The target is the chromosomal replication initiator protein DnaA from Paramagnetospirillum marisnigri, of which this sequence may be a single domain: MPYVRARWSAMLVLRQVGGLALVRIAMLLRRRDHTTILNGIRRAEVHMRADPDYRDAVERVRQVALAAKFGRQP

The site is a mostly helical surface, with hydrophobic side chains bordered by several arginines. The starting design is a 72-residue minibinder that meets it with its second and third helices: MSRSEARRRLEELLRAAREFRAERPSPGKREGARHIIEGLERELRNIDSIPERDLRYIVLVPRILLIPVPAS

Predicted starting complex, target first:
Amino acid sequence: MPYVRARWSAMLVLRQVGGLALVRIAMLLRRRDHTTILNGIRRAEVHMRADPDYRDAVERVRQVALAAKFGRQP
Amino acid sequence: MSRSEARRRLEELLRAAREFRAERPSPGKREGARHIIEGLERELRNIDSIPERDLRYIVLVPRILLIPVPAS
């Protein structure tokens, strides 16, 4: 389910790169409860360990988030 | 990020999401693109009520969702 795995990567990166609290991530993603975010992050981490292609995709996601956080990053 | 810049970027992402859906007819990718499109439409409808501190993240999320992720 590629959309669900993409959503997990967003949760992970908003936490790791954005430094956002889980409750704030839940609000941004229109989720009722921050435990959904915690579970999604755990799922992303499990899938990164098991699937090198997903790990590479998450790294691309991390780079997009880093560029957005710092603005005009080349 | 200004509100006008966020609106412009969300509009660009909406166009990209619609193109992505049209290019890839696989059922799973079409359903994923539908979710992304619906979210973009919702954020654009509500953009005047989004706090300024959240605008960059509201723009970032659909960018992330459009990055190809393997179906495995």
């Amino acid at each position: 389910m590629p959309y669900v795995r993409a959503r997990w990567s967003a949760m992970l990166v908003l936490r790791q790169v954005g430094g956002l609290a889980l409750v704030r991530i839940a609000m941004l993603l229109r989720r009722r409860d921050h435990t959904t975010i915690l579970n999604g992050i755990r799922r992303a981490e499990v899938h990164m360990r098991a699937d090198p292609d997903y790990r590479d995709a998450v790294e691309r996601v991390r780079q997009v988030a880093l560029a957005a956080k710092f603005g005009r990053q080349p | 990020m200004s509100r006008s810049e966020a609106r412009r970027r969300l509009e660009e992402l909406l166009r990209a999401a619609r193109e992505f859906r049209a290019e890839r007819p696989s059922p799973g990718k079409r359903e994923g693109a539908r979710h992304i499109i619906e979210g973009l439409e919702r954020e654009l409808r509500n953009i005047d009520s989004i706090p300024e501190r959240d605008l960059r993240y509201i723009v970032l999320v659909p960018r992330i969702l459009l990055i190809p992720v393997p179906a495995s």

All structures and binding effects here are computed, and experiments would be needed to confirm them.

Step 1 mutates Arg42 to Trp in binder helix 2, where the arginine sits near the like charge of target Arg30. With Trp in place, the binder is predicted to bind less readily than the starting design. The indole lies against target Arg30 and the repulsion is gone, so the contacts do not explain the loss; the ring may be too bulky. Arg42 stays.

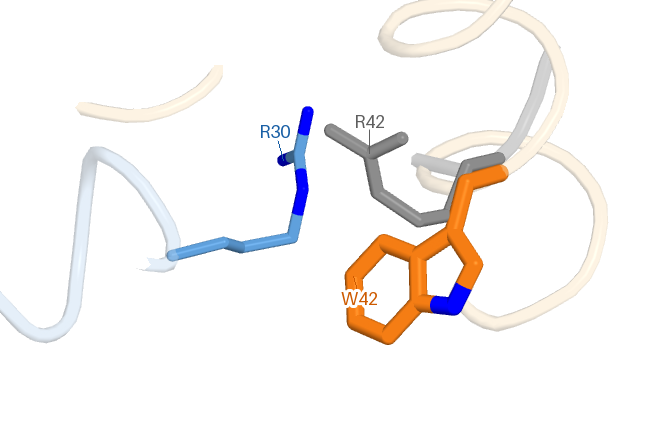
Binder Arg42 to Trp beside target Arg30, with the old side chain gray, the new one orange and the target blue. These views use one predicted model apiece and draw its polar contacts as dashes; a bond that most other predictions lack is treated as absent in the text.

Step 2 mutates Gly32 to Ala in binder helix 2. The glycine only grazes target Tyr3. The predicted consequence is strengthened binding. Ala32 rests against target Pro2 and Tyr3, and the pose shifts: among other changes, binder Pro68 gains target Ala6 and Val61 but loses its backbone hydrogen bond to target Arg60. The methyl probably fills a small gap and may steady the helix. Ala32 is carried forward.

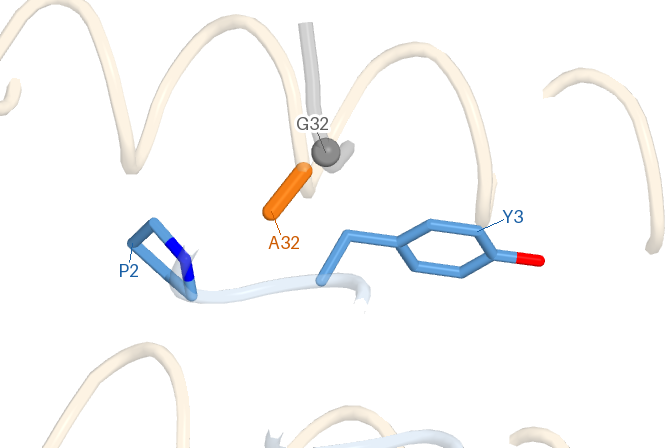
Binder Gly32 to Ala, with target Pro2 and Tyr3.

Step 3 mutates Glu43 to Phe in binder helix 2, where the glutamate forms a salt bridge with target Arg30. One would expect this variant to bind far more weakly than the best design so far. The ring hardly reaches target Leu28, and binder Ala32 and Pro68 lose the contacts they had just gained. Trading a charge pair for so little packing is the likely cost. Glu43 stays.

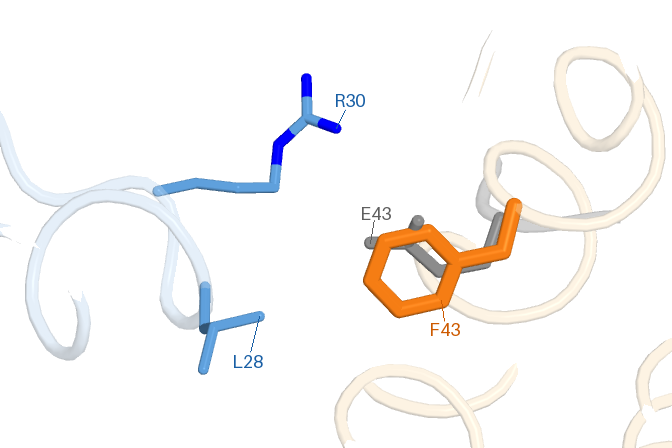
Binder Glu43 to Phe, with target Leu28 and Arg30.

Step 4 mutates Ile64 to Glu in binder helix 3. The isoleucine nestles against target Ala10, Val61 and Val64. In the model, the mutation appears to compromise binding severely. The binder cannot be placed reliably, so there are no new contacts to read. A carboxylate in this hydrophobic patch would presumably shed its water without finding a charged partner. Ile64 stays.

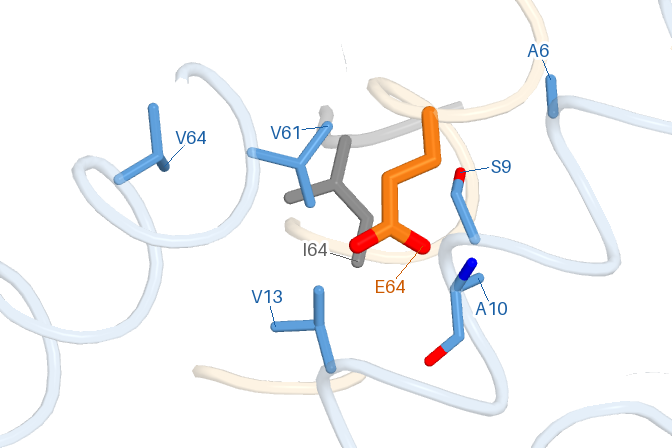
Binder Ile64 to Glu, with target residues including Ala10, Val13, Val61 and Val64.

Step 5 mutates binder Ala32 to Pro, replacing the methyl that meets target Pro2 and Tyr3. The variant is one to drop, with much worse predicted binding. Pro32 keeps target Tyr3 but loses Pro2, and packing along binder helix 3 thins. Proline lacks the amide hydrogen that a helix relies on, so it may distort helix 2.

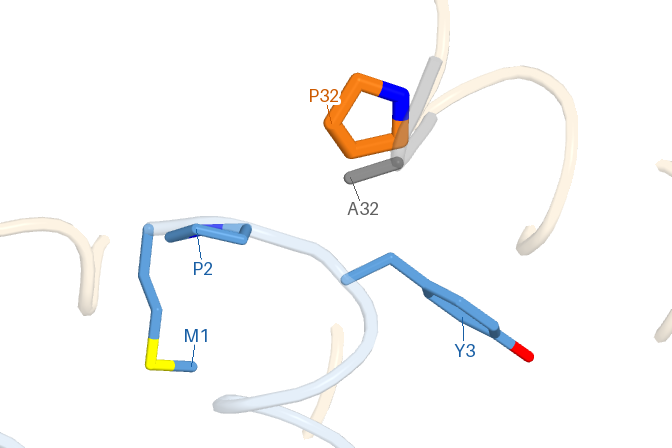
Binder Ala32 to Pro, with target Met1, Pro2 and Tyr3.

Step 6 mutates Leu65 to Tyr in binder helix 3, where the leucine lies against target Ala6 and Arg7. So changed, the binder is predicted to bind less readily. Tyr65 keeps both partners and adds target Tyr3, but binder Ala32, Ile64 and Pro68 each lose a contact. The larger ring may nudge the rest of the interface out of place. Leu65 stays.

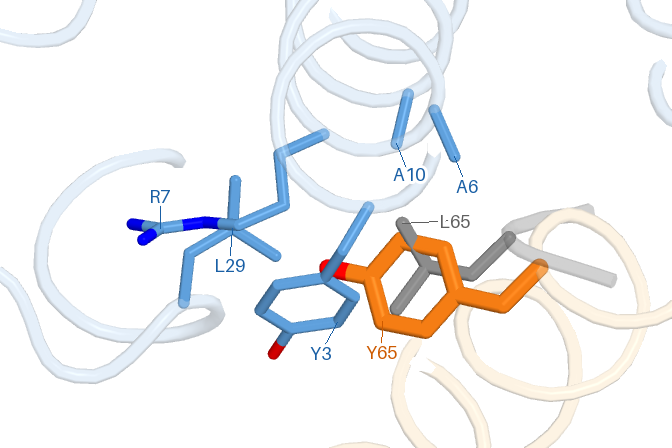
Binder Leu65 to Tyr, with target residues including Tyr3, Ala6 and Arg7.

Step 7 mutates Pro68 to Met near the end of binder helix 3. The proline touches target Ala6 and Val61. The computed consequence is stronger binding. Met68 retains both and reaches target Ser9, Tyr54, Ala57 and Val58, while binder Ile64 exchanges target Val64 for Val13. The long, flexible side chain probably fills a largely hydrophobic pocket between target helices, and removing proline may also help the binder's helix. Met68 joins Ala32 in the best design so far.

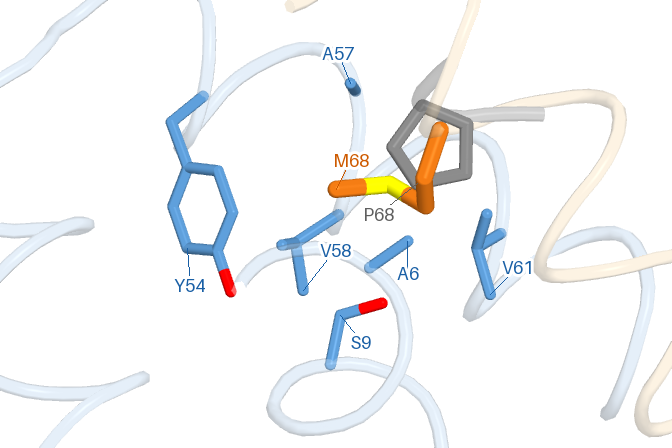
Binder Pro68 to Met, with target Ala6, Ser9, Tyr54, Ala57, Val58 and Val61.

Step 8 mutates binder Leu65 to Asp, again replacing the side chain on target Ala6 and Arg7. One would expect this variant to bind about as tightly as the best design so far. Asp65 forms a salt bridge with target Arg7, which plausibly offsets the lost packing. With no gain, Leu65 stays.

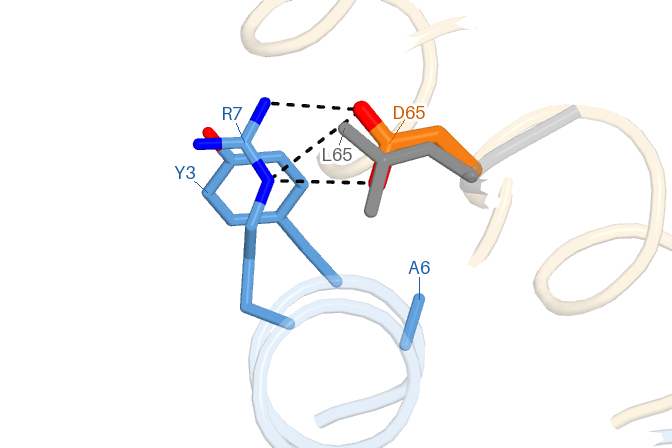
Binder Leu65 to Asp, with target Tyr3, Ala6 and Arg7.

Step 9 mutates Arg53 to Ser in binder helix 3, where the arginine is close to the positive charge of target Arg24. By the calculation, the mutation appears neutral. Ser53 makes a backbone hydrogen bond with target Arg24. The original repulsion may be mild, since flexible arginines can turn toward water. Arg53 stays.

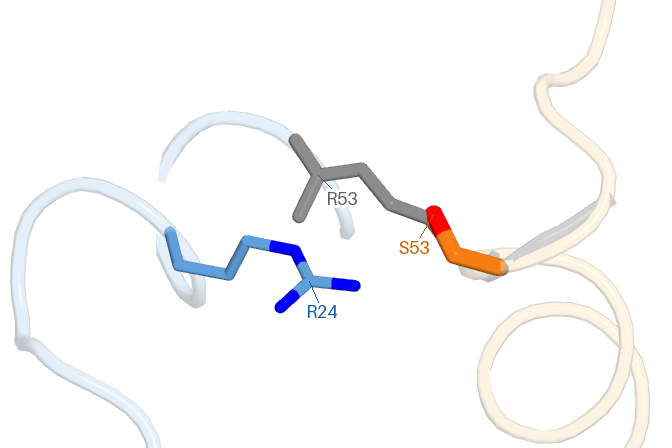
Binder Arg53 to Ser, with target Arg24.

Step 10 mutates binder Arg53 to Glu, reversing the charge beside target Arg24. The variant brings no predicted gain or loss and is set aside. Glu53 also makes a backbone hydrogen bond with target Arg24, but no salt bridge appears. Similar results for positive, neutral and negative side chains suggest that charge matters little here.

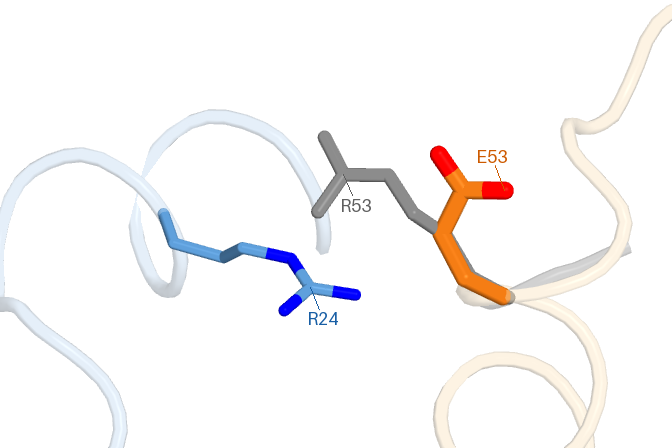
Binder Arg53 to Glu, with target Arg24.

Step 11 mutates binder Arg42 to Tyr, removing the like charge near target Arg30. With Tyr in place, the binder is predicted to bind as before. The ring lies on target Arg30, as tryptophan's did. Its smaller size may be easier to accommodate, though the two were tried in different backgrounds. Arg42 stays.

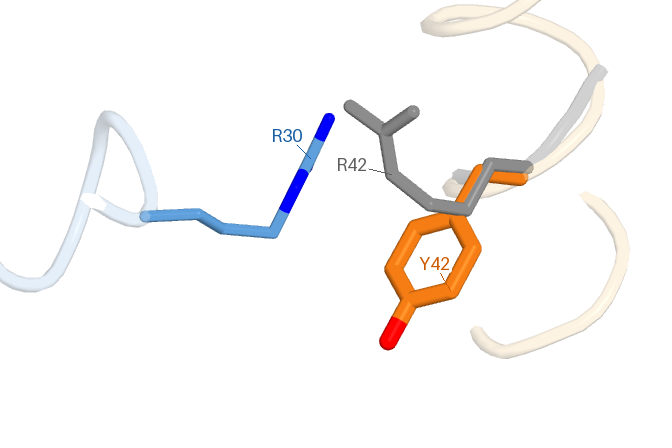
Binder Arg42 to Tyr, with target Arg30.

Step 12 mutates binder Ile64 to Val, shortening the side chain that now meets target Ala10, Val13 and Val61. The modelled consequence is preserved binding. The valine loses target Val13 but holds the other two, suggesting that hydrophobic character matters more than the extra carbon. Ile64 stays.

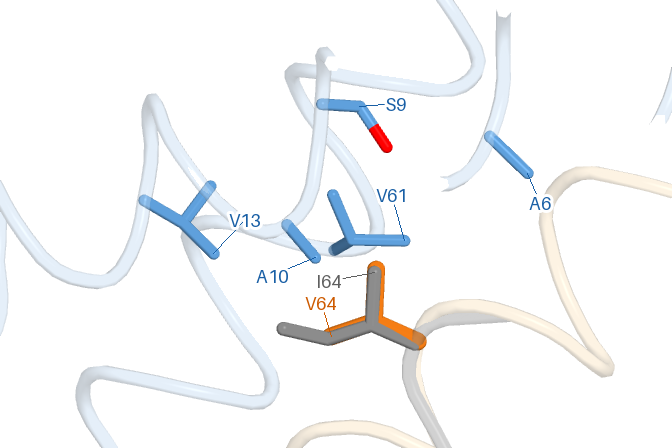
Binder Ile64 to Val, with target residues including Ala10, Val13 and Val61.

Step 13 mutates His35 to Tyr in binder helix 2, where the histidine leans on target Tyr3. One would expect binding about as tight as in the best design so far. Tyr35 meets the same target residue, so either ring seems to serve. His35 stays.

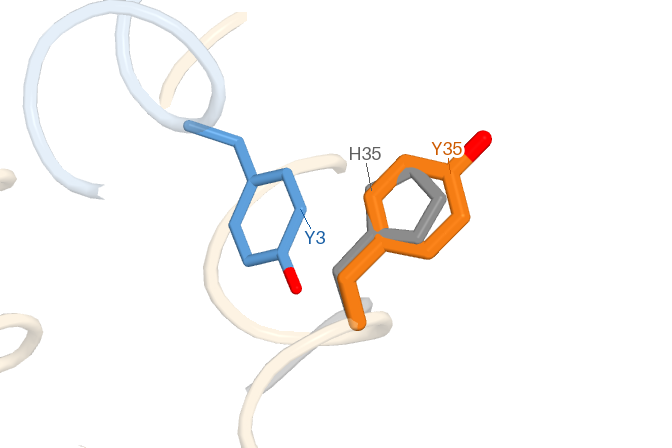
Binder His35 to Tyr, with target Tyr3.

Step 14 mutates Arg63 to Leu in binder helix 3. The arginine lies along target Val64. In the prediction, the mutation appears neutral. Leu63 keeps that contact, probably doing the same job as the hydrocarbon part of arginine. Arg63 stays.

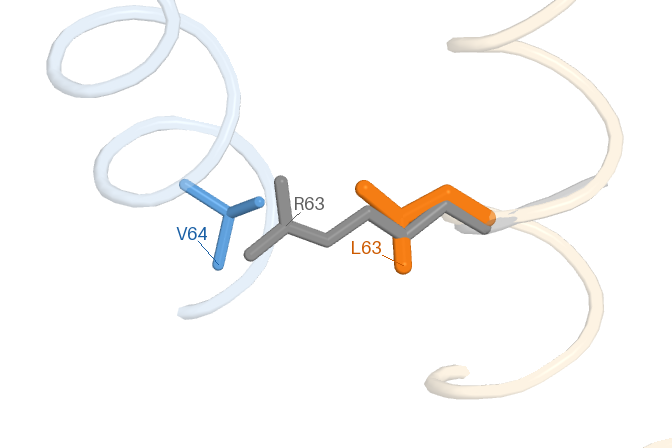
Binder Arg63 to Leu, with target Val64.

Step 15 mutates Ala71 to Ser at the end of binder helix 3, where the alanine just brushes target Ala57 and Arg60. The variant shows no computed gain or loss. Ser71 hydrogen-bonds to target Arg60, but at the edge of the site this may merely replace a bond to water. Ala71 stays.

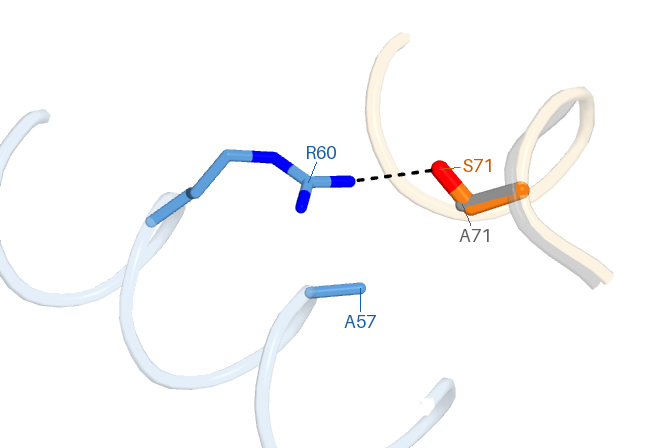
Binder Ala71 to Ser, with target Ala57 and Arg60.

Step 16 mutates Tyr57 to Phe in binder helix 3. The tyrosine sits against target Leu14, Leu20 and Leu28. Without the hydroxyl, the binder is predicted to bind as before. Phe57 meets the same leucines, which suggests that the ring supplies the interaction. Tyr57 stays.

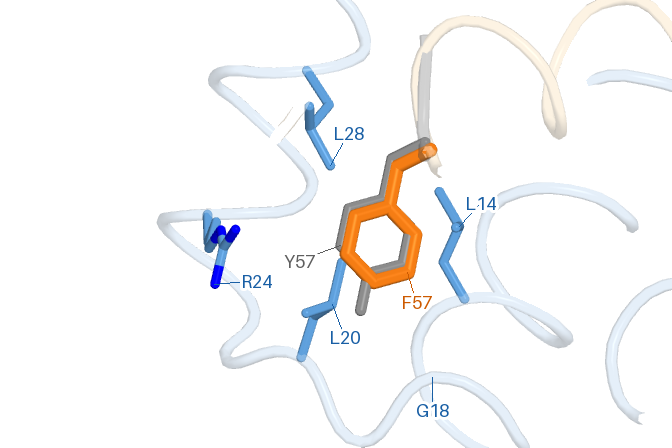
Binder Tyr57 to Phe, with target residues including Leu14, Leu20 and Leu28.

Step 17 mutates Gly28 to Ser in binder helix 2, where the glycine makes only glancing contact with target Pro2. The predicted consequence is essentially unchanged binding. Ser28 sits more fully against that proline, but the added contact is apparently too small to matter. Gly28 stays.

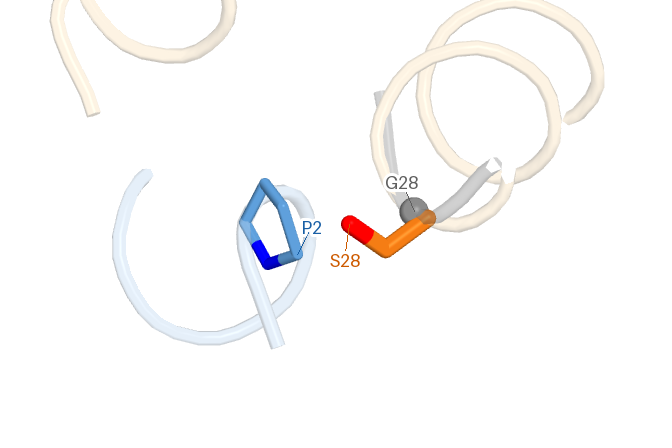
Binder Gly28 to Ser, with target Pro2.

The best design overall carries Gly32 to Ala and Pro68 to Met. It has a confidently modelled interface and is predicted to bind far better than the start: MSRSEARRRLEELLRAAREFRAERPSPGKREAARHIIEGLERELRNIDSIPERDLRYIVLVPRILLIMVPAS

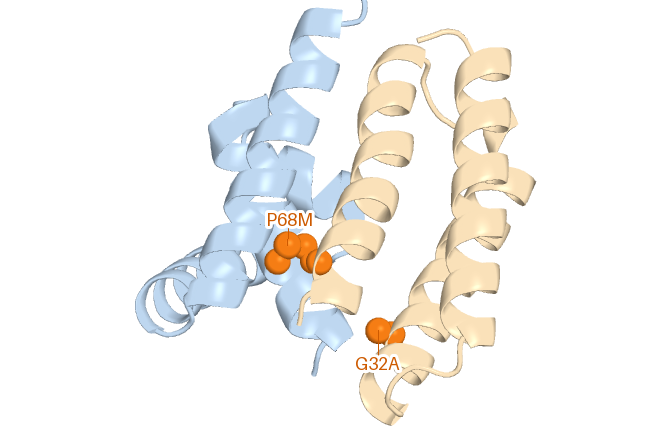
The final complex, with the target pale blue, the binder pale orange, and binder Ala32 and Met68 as orange spheres.

For this target, the predictions favor a hydrophobic face on binder helix 3: a long, flexible methionine at 68 reaching between target helices, isoleucine or valine at 64, and an aromatic ring at 57 over the target's leucines. On binder helix 2, they favor a small, helix-friendly alanine at 32 against target Pro2 and Tyr3, and glutamate at 43 paired with target Arg30. Binder position 65 accepts either leucine packing or an aspartate paired with target Arg7.

The predictions argue most strongly against glutamate at binder position 64, proline at 32 and phenylalanine in place of the salt bridge at 43, and also against the bulk of tyrosine at 65 or tryptophan at 42. The mutations tried at 28, 35, 53, 63 and 71 leave predicted binding about the same. Relieving like charges or adding a hydrogen bond at the rim brings no computed gain, whereas both improvements put a well-fitting nonpolar side chain where a binder helix had glycine or proline.